# Side-chain swaps in an antibody Fv against a RidA family protein

The target is a RidA family protein from Burkholderiales.

Target sequence: MRSVTAAGQEIPGISGAAIVHGDLVLLSGHLPLAEDGSVPATLEGQLEQAFRNLDGTLREAGSAMDGIARMTLYIRGYQPEQLDTVRAVRDRWLKGHAPASALIGVEALFRPDVRVEIDAVAVLRQSSRD

Starting Fv, numbered sequentially along each chain: VH: QVQLVQSGAEVKKPGASVKVSCKASGYTFIDGVIHWVRQAPGQGLEWMGNIYPDDAETNYAEKFKNRVTMTRDTSISTAYMELSRLRSDDTAVYYCARDYDGNGLDYWGQGTLVTVSS VL: DIVMTQSPLSLPVTPGEPASISCRSSQNLQDFYGFILLEWYLQKPGQSPQLLIYKNFNRYSGVPDRFSGSGSGTDFTLKISRVEAEDVGVYYCFQTMQLPLTFGQGTKVEIK

Computed backbone of the complex, before any changes:
């Protein structure tokens, strides 16, 4: 996977595009639900749980966080003051990987207690012999 | 020993505003959503809205959204509900309640009677 | 808005006998993961409400096992297997599937 950003359009933590080769993993939106259906109250806690759930699905599919080519973050009632929290959690999970990305505010998600949803497109992990 | 302690009873005239406080203790305040529920005399429970204490995001029932403001002060673990342009049918007991993990309103304040009379 | 309709509105009971309270929602309360977003509360005379059941099937900590929730879709039931005198008060169902969150109108349980 190769990241491309036009000169002068750099944005922290994201790329302008990702050029991929190989099999795609098309992920459903991932929600901040724990196994028992509980959700953290805080935005940070929900982001952590949603990324944890996404990481679980990526591993089951034969991919990883560094295999994500495209990511969209949906935040209910997004406010610019929340950006630092969003970036902090995303950066911890992506560890320098910068997928093509969008951050979108929405009026509602599928449950009233859900504040965040994450969807993604990834590629299958290549053999370590590469 | 989770507790929600509310401010005392109030008597108001129509057109005034009231601000009810709800002080939380026994848990980390931002880790629980605070809901406000009222009960008119002899009537059932009515959900008014909630507040997420970490960033003050609110959701209001449409019936109240033009008259209610929910706020909090995290430094003193206190949530507030202010209802403006009071009318006689706003006479009720107002409760705050905590939702810690999406598994119900597990702790409730003692209620605050607000009486609106001319 | 999701309308929650309880029946009966008044339920006289005899201690030691079973009781059931019905709650009907205007929309399905099952989320994408299959959780039923319905709760039951008891308000004893002169007290604040207290949580009994969450996600339809789960008793809150400290709630006696004579209380149970059942049902699916739009039809839900709170059962009390053997009513005790301390069970008097008003019972409310509550949905958390959709804003605004809404209560049923309440069922008053009293000793006859």
């Amino acid at each position: 996977m190769r990241s491309v950003t036009a000169a002068g359009q750099e944005i922290p933590g994201i790329s302008g595009a990702a050029i991929v080769h190989g099999d795609l993993v098309l992920l459903s939106g991932h929600l901040p639900l724990a196994e028992d259906g509980s959700v953290p109250a805080t935005l940070e806690g929900q982001l952590e749980q949603a990324f944890r759930n996404l990481d679980g699905t990526l591993r089951e599919a034969g991919s990883a966080m560094d295999g994500i080519a495209r990511m969209t973050l949906y935040i209910r009632g997004y406010q610019p003051e929340q950006l630092d929290t969003v970036r902090a959690v995303r950066d911890r999970w992506l560890k320098g990987h910068a997928p093509a990305s969008a951050l979108i505010g929405v009026e509602a998600l599928f449950r009233p207690d859900v504040r965040v949803e994450i969807d993604a497109v990834a590629v299958l992990r290549q053999s370590s012999r590469d | 020993q989770v507790q929600l302690v509310q401010s005392g009873a109030e008597v108001k005239k129509p057109g005034a505003s009231v601000k009810v406080s709800c002080k939380a203790s026994g848990y980390t305040f931002i880790d629980g959503v605070i809901h406000w529920v009222r009960q008119a005399p002899g009537q059932g429970l009515e959900w008014m809205g909630n507040i997420y204490p970490d960033d003050a995001e609110t959701n209001y029932a449409e019936k109240f959204k033009n008259r209610v403001t929910m706020t909090r002060d995290t430094s003193i673990s206190t949530a507030y509900m202010e209802l403006s342009r009071l009318r006689s049918d706003d006479t009720a007991v107002y409760y705050c309640a905590r939702d810690y993990d999406g598994n119900g309103l597990d702790y409730w304040g003692q209620g605050t009677l607000v009486t609106v009379s001319s | 808005d999701i309308v929650m309709t309880q029946s009966p509105l008044s339920l006289p009971v005899t201690p030691g006998e079973p009781a059931s309270i019905s709650c009907r929602s205007s929309q399905n309360l099952q989320d994408f993961y299959g959780f039923i977003l319905l709760e039951w509360y008891l308000q004893k005379p002169g007290q604040s409400p207290q949580l009994l059941i969450y996600k339809n099937f789960n008793r809150y900590s400290g709630v006696p096992d004579r209380f149970s929730g059942s049902g699916s879709g739009t039809d839900f039931t709170l059962k009390i297997s053997r009513v005790e005198a301390e069970d008097v008060g008003v019972y409310y169902c509550f949905q958390t599937m959709q804003l605004p969150l809404t209560f049923g109108q309440g069922t008053k349980v009293e000793i006859k």

All structures and effects on binding are computed predictions rather than measurements.

## 1. Heavy I30L+D55A

Heavy I30L+D55A scores level with the starting design, which remains the template. Heavy I30 rests against target T42, whereas leucine only grazes it. Heavy D55 forms a hydrogen bond to target Q82 and a salt bridge to target R115, and alanine can make neither. These contacts appear dispensable, perhaps because heavy D54 and E57 also supply negative charge to the same arginine.

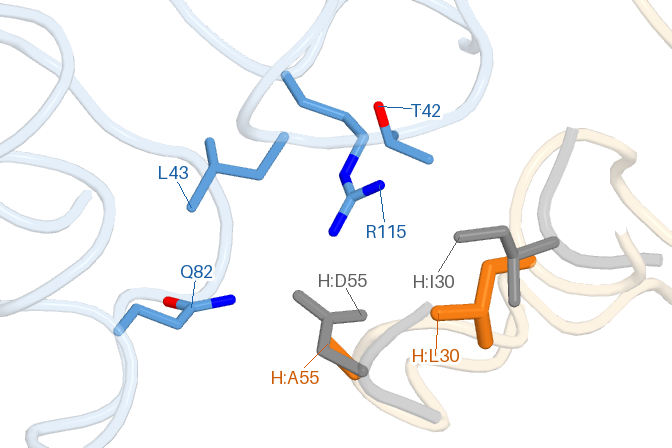
Heavy I30L+D55A near target T42, L43, Q82 and R115, with old side chains in gray, new ones in orange and target residues in blue. Each close-up shows one of several predicted models, with close polar atoms joined by dashes; only those that persist from model to model count as bonds in the text.

## 2. Heavy D54N+D101G

With heavy D54N+D101G, predicted affinity decreases sharply, and the template stands. In the template, heavy D54 touches target T42, hydrogen-bonds to the backbone of target L43 and pairs with target R115. Heavy D101 makes a backbone-to-backbone hydrogen bond with target V39. The variant cannot be placed reliably, so its contacts are unknown. Either the lost charge at heavy 54 or a more flexible CDR-H3 could be responsible.

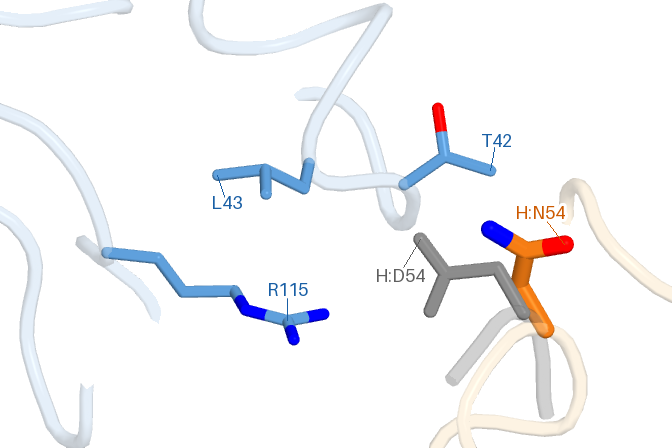
Heavy D54N beside target T42, L43 and R115.

## 3. Heavy D55N + light L37S

Heavy D55N + light L37S leaves predicted affinity essentially unchanged and is not adopted. The asparagine hydrogen-bonds to target R115, replacing the aspartate's salt bridge and its bond to target Q82. Light L37 lies against target R111, which the shorter serine hardly reaches, and light D31 also loses its close packing there. Charge at heavy 55 again looks optional.

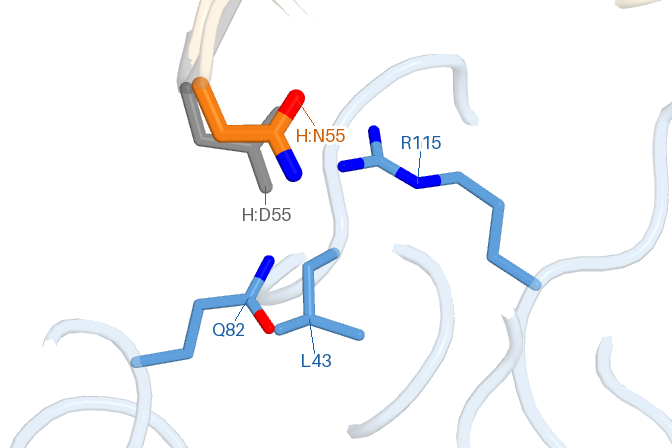
Heavy D55N with target L43, Q82 and R115.

## 4. Heavy D101N+G102S

Predicted affinity increases with heavy D101N+G102S, and this variant becomes the template. Heavy N101 keeps the hydrogen bond to target V39, which uses only main-chain atoms. Heavy G102 only brushes target V39 and D113, but serine sits against D113 and hydrogen-bonds to it. A small hydroxyl donor suits a carboxylate, so this bond plausibly contributes, although the two swaps are not tested separately.

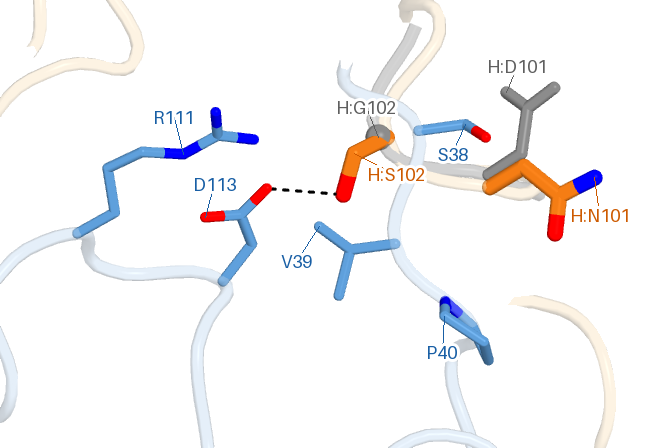
Heavy D101N+G102S among target S38, V39, P40, R111 and D113.

## 5. Heavy V33W + light D31Y

The variant heavy V33W + light D31Y scores far below the template and is discarded. Heavy V33 normally contacts target A41, while light D31 lies against target F110 and R111 and forms a salt bridge with the latter. No dependable complex emerges for the variant. Tryptophan may be too large for the valine's space, and tyrosine cannot replace the aspartate's charge.

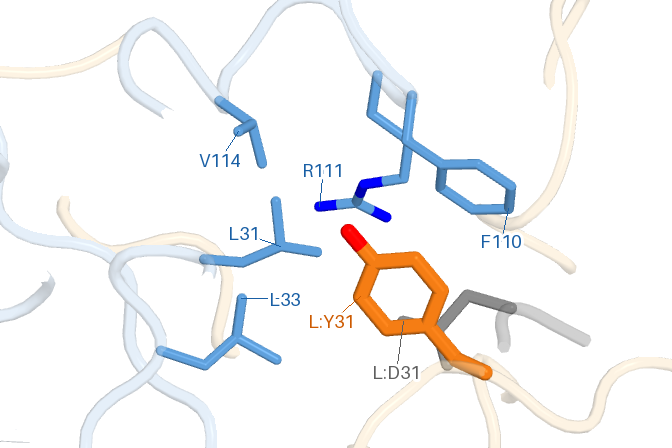
Light D31Y near target L31, L33, F110 and R111.

## 6. Light F32Y+Y33F

Light F32Y+Y33F scores about the same as the template, which is retained. Tyrosine at light 32 makes fuller contact with target F110 than phenylalanine does, without evident benefit. At light 33, phenylalanine preserves the tyrosine's contacts with target L31, L33 and F110. This patch is hydrophobic, which may explain why the hydroxyl is not missed.

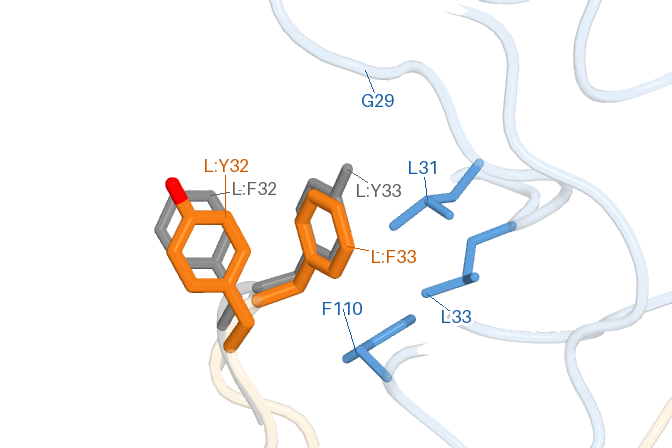
Light F32Y+Y33F with target G29, L31, L33 and F110.

## 7. Heavy V33T+S102T

Heavy V33T+S102T produces a large decrease in predicted affinity, so neither swap is kept. Threonine at heavy 33 resembles valine in shape but is more polar, and it loses most of the contact with target A41. Heavy T102 touches target V39 and D113, but hydrogen-bonds to the V39 backbone instead of to D113. The weaker nonpolar contact, the redirected hydrogen bond or both may account for the loss.

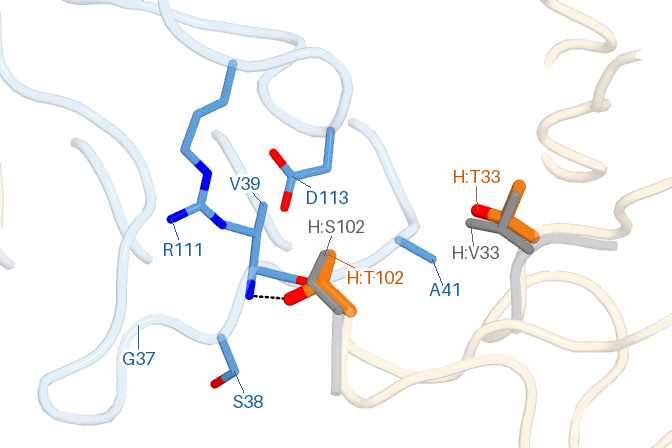
Heavy V33T+S102T alongside target S38, V39, A41 and D113.

## 8. Heavy D54G + light D31G

Predicted affinity decreases steeply for heavy D54G + light D31G, and the template is unchanged. Heavy G54 has no stable contact in place of the aspartate's links to target T42, L43 and R115. Light G31 gives up the salt bridge to target R111 and only skims target F110. Heavy E57 gains packing against target R115, apparently too little to compensate. At least one aspartate seems important, though glycine may also loosen the loops.

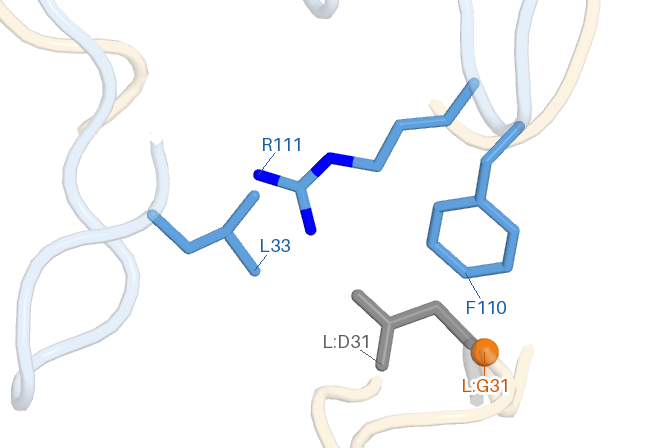
Light D31G beside target L33, F110 and R111.

## 9. Light Y33L+L101R

Light Y33L+L101R makes no appreciable difference to predicted affinity and is set aside. Leucine at light 33 retains only faint contact with target L31, L33 and F110, all of which the tyrosine covers. At light 101, a marginal contact with target P112 gives way to a marginal one with target D113, and no salt bridge forms. Full coverage of the hydrophobic patch by light 33 therefore seems unnecessary.

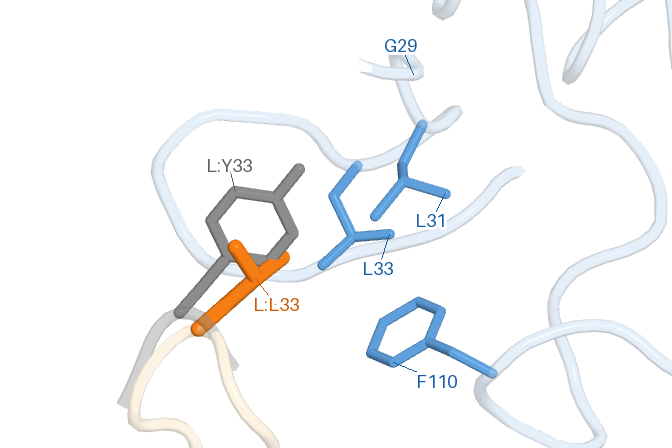
Light Y33L near target G29, L31, L33 and F110.

## 10. Heavy Y52S + light K55L

Combining heavy Y52S + light K55L gives a variant that scores far below the template and is dropped. Heavy Y52 hydrogen-bonds to target R76 and lies along target R115, whereas serine scarcely reaches target A41 and R115. The salt bridge from heavy E57 to target R115 also disappears. Light L55 keeps the lysine's contact with target G37 and removes a positive charge near target R111. That change looks benign, making the missing tyrosine the likelier cause, though it is not isolated.

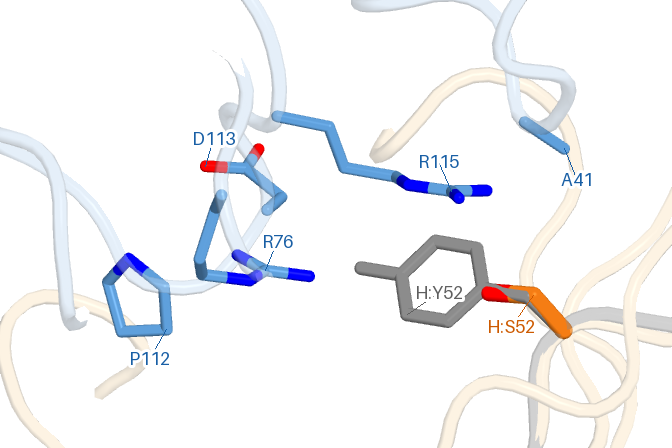
Heavy Y52S among target A41, R76, P112, D113 and R115.

## 11. Light F32D+L99F

Light F32D+L99F scores above the template and replaces it. Light 32 is at the edge of contact with target F110 both before and after the swap. Light F99, like the leucine, rests on target P112, and heavy Y52 gains a contact with target A41. Aromatic rings often fit well against proline, and an added acid may suit the region around target R111. The contacts change too little to show which swap helps.

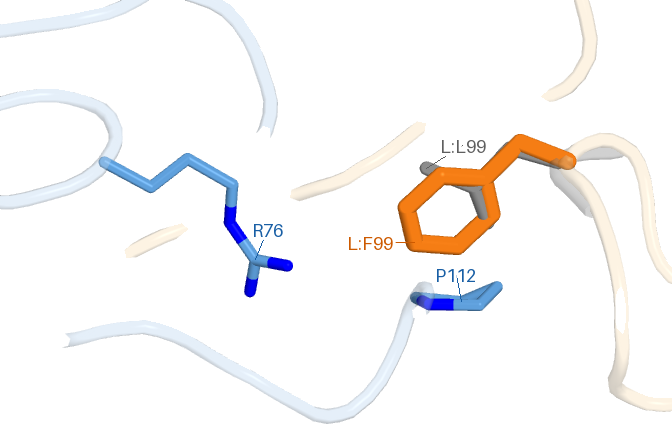
Light L99F with target R76 and P112.

## 12. Heavy V33F+D54S

For heavy V33F+D54S, predicted affinity decreases greatly, and the template stays. The modelled complex is too uncertain to interpret. Phenylalanine may crowd the site where heavy V33 meets target A41, and serine cannot reproduce the salt bridge from heavy D54 to target R115. Both positions also figure in earlier large losses, always with a second swap, so their shares remain unresolved.

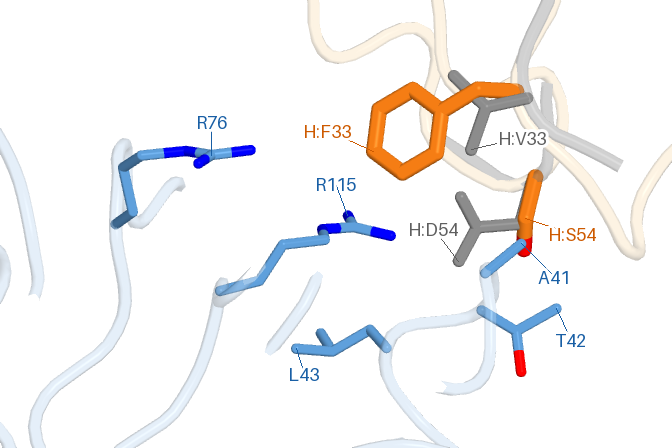
Heavy V33F+D54S, overlaid on the template's pose, near target A41, T42, L43, R76 and R115.

## 13. Heavy E57V + light D32E

Predicted affinity holds steady with heavy E57V + light D32E, and neither swap is carried forward. Valine forfeits the glutamate's salt bridge to target R76 and makes only glancing contact with target Q79, Q82 and R115. Heavy N59 picks up a hydrogen bond to target R76, and the longer light E32 settles against target F110. These gains may offset the lost bridge, or that bridge may contribute little.

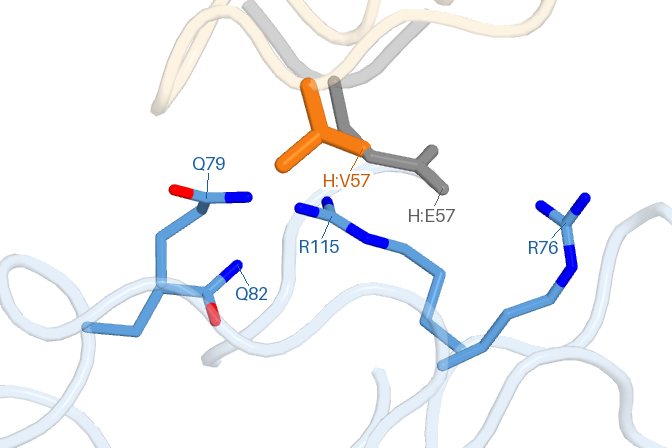
Heavy E57V beside target R76, Q79, Q82 and R115.

## 14. Light L37N+M97F

Light L37N+M97F scores on a par with the template and does not displace it. Asparagine at light 37 loses most of the leucine's contact with target R111, and light D31 again loses its packing there. Light M97 only grazes target P112, but phenylalanine reaches target R111. The ring may supply some of the nonpolar surface that the leucine offers this arginine.

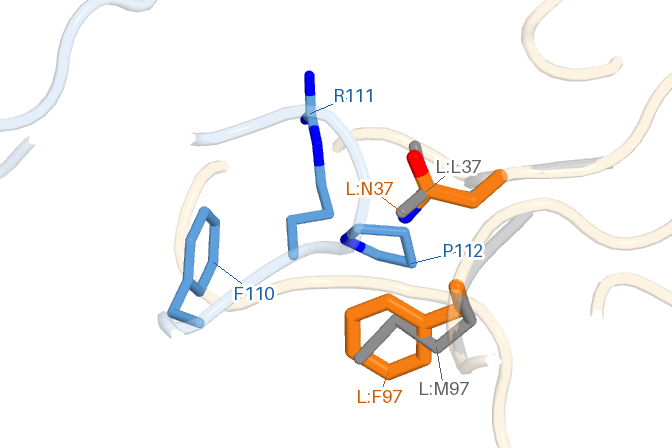
Light L37N+M97F with target F110, R111 and P112.

## 15. Heavy S102A + light L37G

With heavy S102A + light L37G, predicted affinity decreases, so the template is kept. Alanine still touches target D113 but lacks the hydroxyl to bond with it, and light G37 loses contact with target R111. Heavy V33 leaves target A41, and heavy N101 trades its backbone bond to target V39 for a contact with target S38. Light F35 newly meets target R111. Since serine and asparagine are tolerated at light 37, the missing hydroxyl is a reasonable suspect, although glycine could also unsettle CDR-L1.

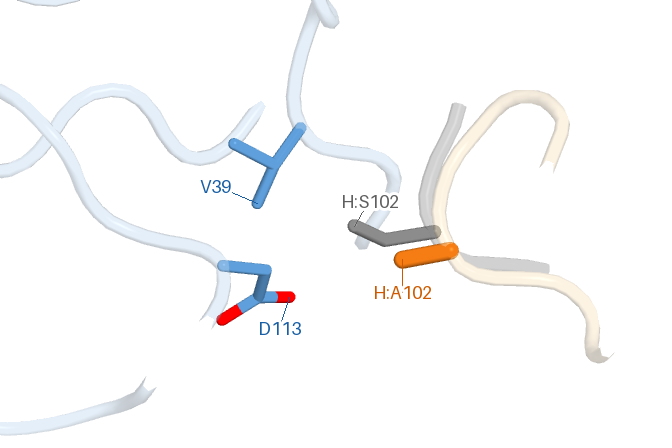
Heavy S102A near target V39 and D113.

## 16. Heavy S102V + light L37R

Heavy S102V + light L37R scores far below the template and is not kept. Valine contacts target V39 and D113 without the serine's hydrogen bond, and heavy N101 again loses its backbone bond to V39. Light R37 gains a salt bridge to target D113, but places a positive charge against target R111, where leucine is neutral. Light F35 loses target L33, while light K55 no longer lies close to R111. Lost hydrogen bonds and the new repulsion may outweigh the added bridge.

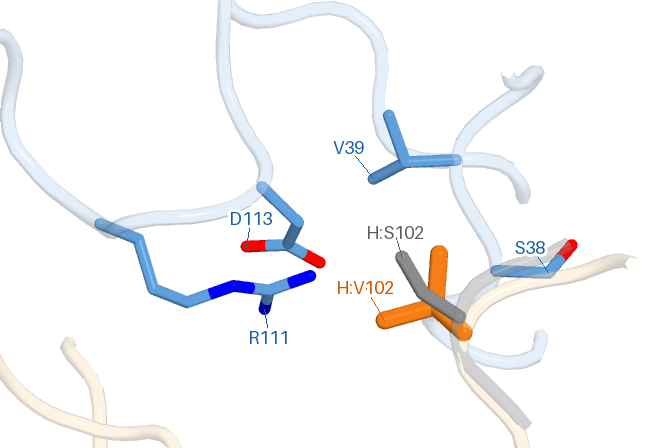
Heavy S102V among target S38, V39, R111 and D113.

## The final design and what the target favors

The best design is variant 11, which carries heavy D101N+G102S and light F32D+L99F. Its predicted affinity is far above that of the starting Fv, and its interface is modelled with confidence.

Final sequence: VH: QVQLVQSGAEVKKPGASVKVSCKASGYTFIDGVIHWVRQAPGQGLEWMGNIYPDDAETNYAEKFKNRVTMTRDTSISTAYMELSRLRSDDTAVYYCARDYNSNGLDYWGQGTLVTVSS VL: DIVMTQSPLSLPVTPGEPASISCRSSQNLQDDYGFILLEWYLQKPGQSPQLLIYKNFNRYSGVPDRFSGSGSGTDFTLKISRVEAEDVGVYYCFQTMQFPLTFGQGTKVEIK

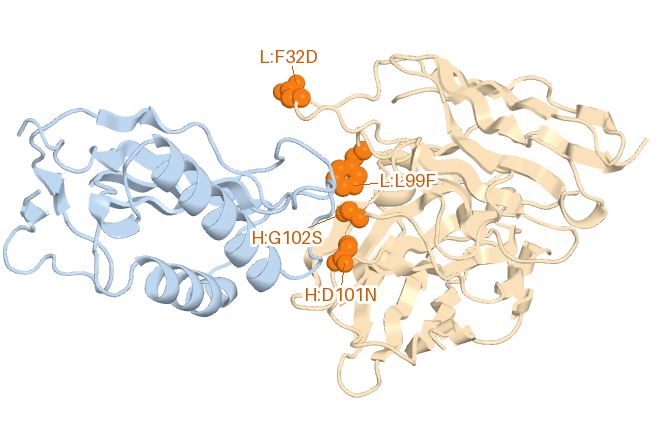
The whole final complex, with the target in pale blue, the binder in pale orange and side chains that differ from the start as orange spheres.

The predictions favor a binder that meets target R111 and R115 with acidic and aromatic side chains. Heavy D54 and Y52 serve R115, light D31 pairs with R111, and a compact nonpolar valine at heavy 33 fits target A41. In CDR-H3, they favor serine at heavy 102 as a hydrogen-bond donor to target D113, beside a heavy N101 whose backbone bonds to target V39. Phenylalanine at light 99, against target P112, is favored together with aspartate at light 32. Because every variant contains two swaps, these individual assignments are inferences.

Heavy 30, 55 and 57 and light 33, 97 and 101 tolerate the replacements tried, and light 37 accepts serine or asparagine. The predictions argue against removing the acids at heavy 54 and light 31, shrinking heavy Y52, or making heavy 33 bulky or polar. They also disfavor variants with alanine, threonine or valine at heavy 102, all of which lose the hydrogen bond to target D113, and give no support to glycine or arginine at light 37.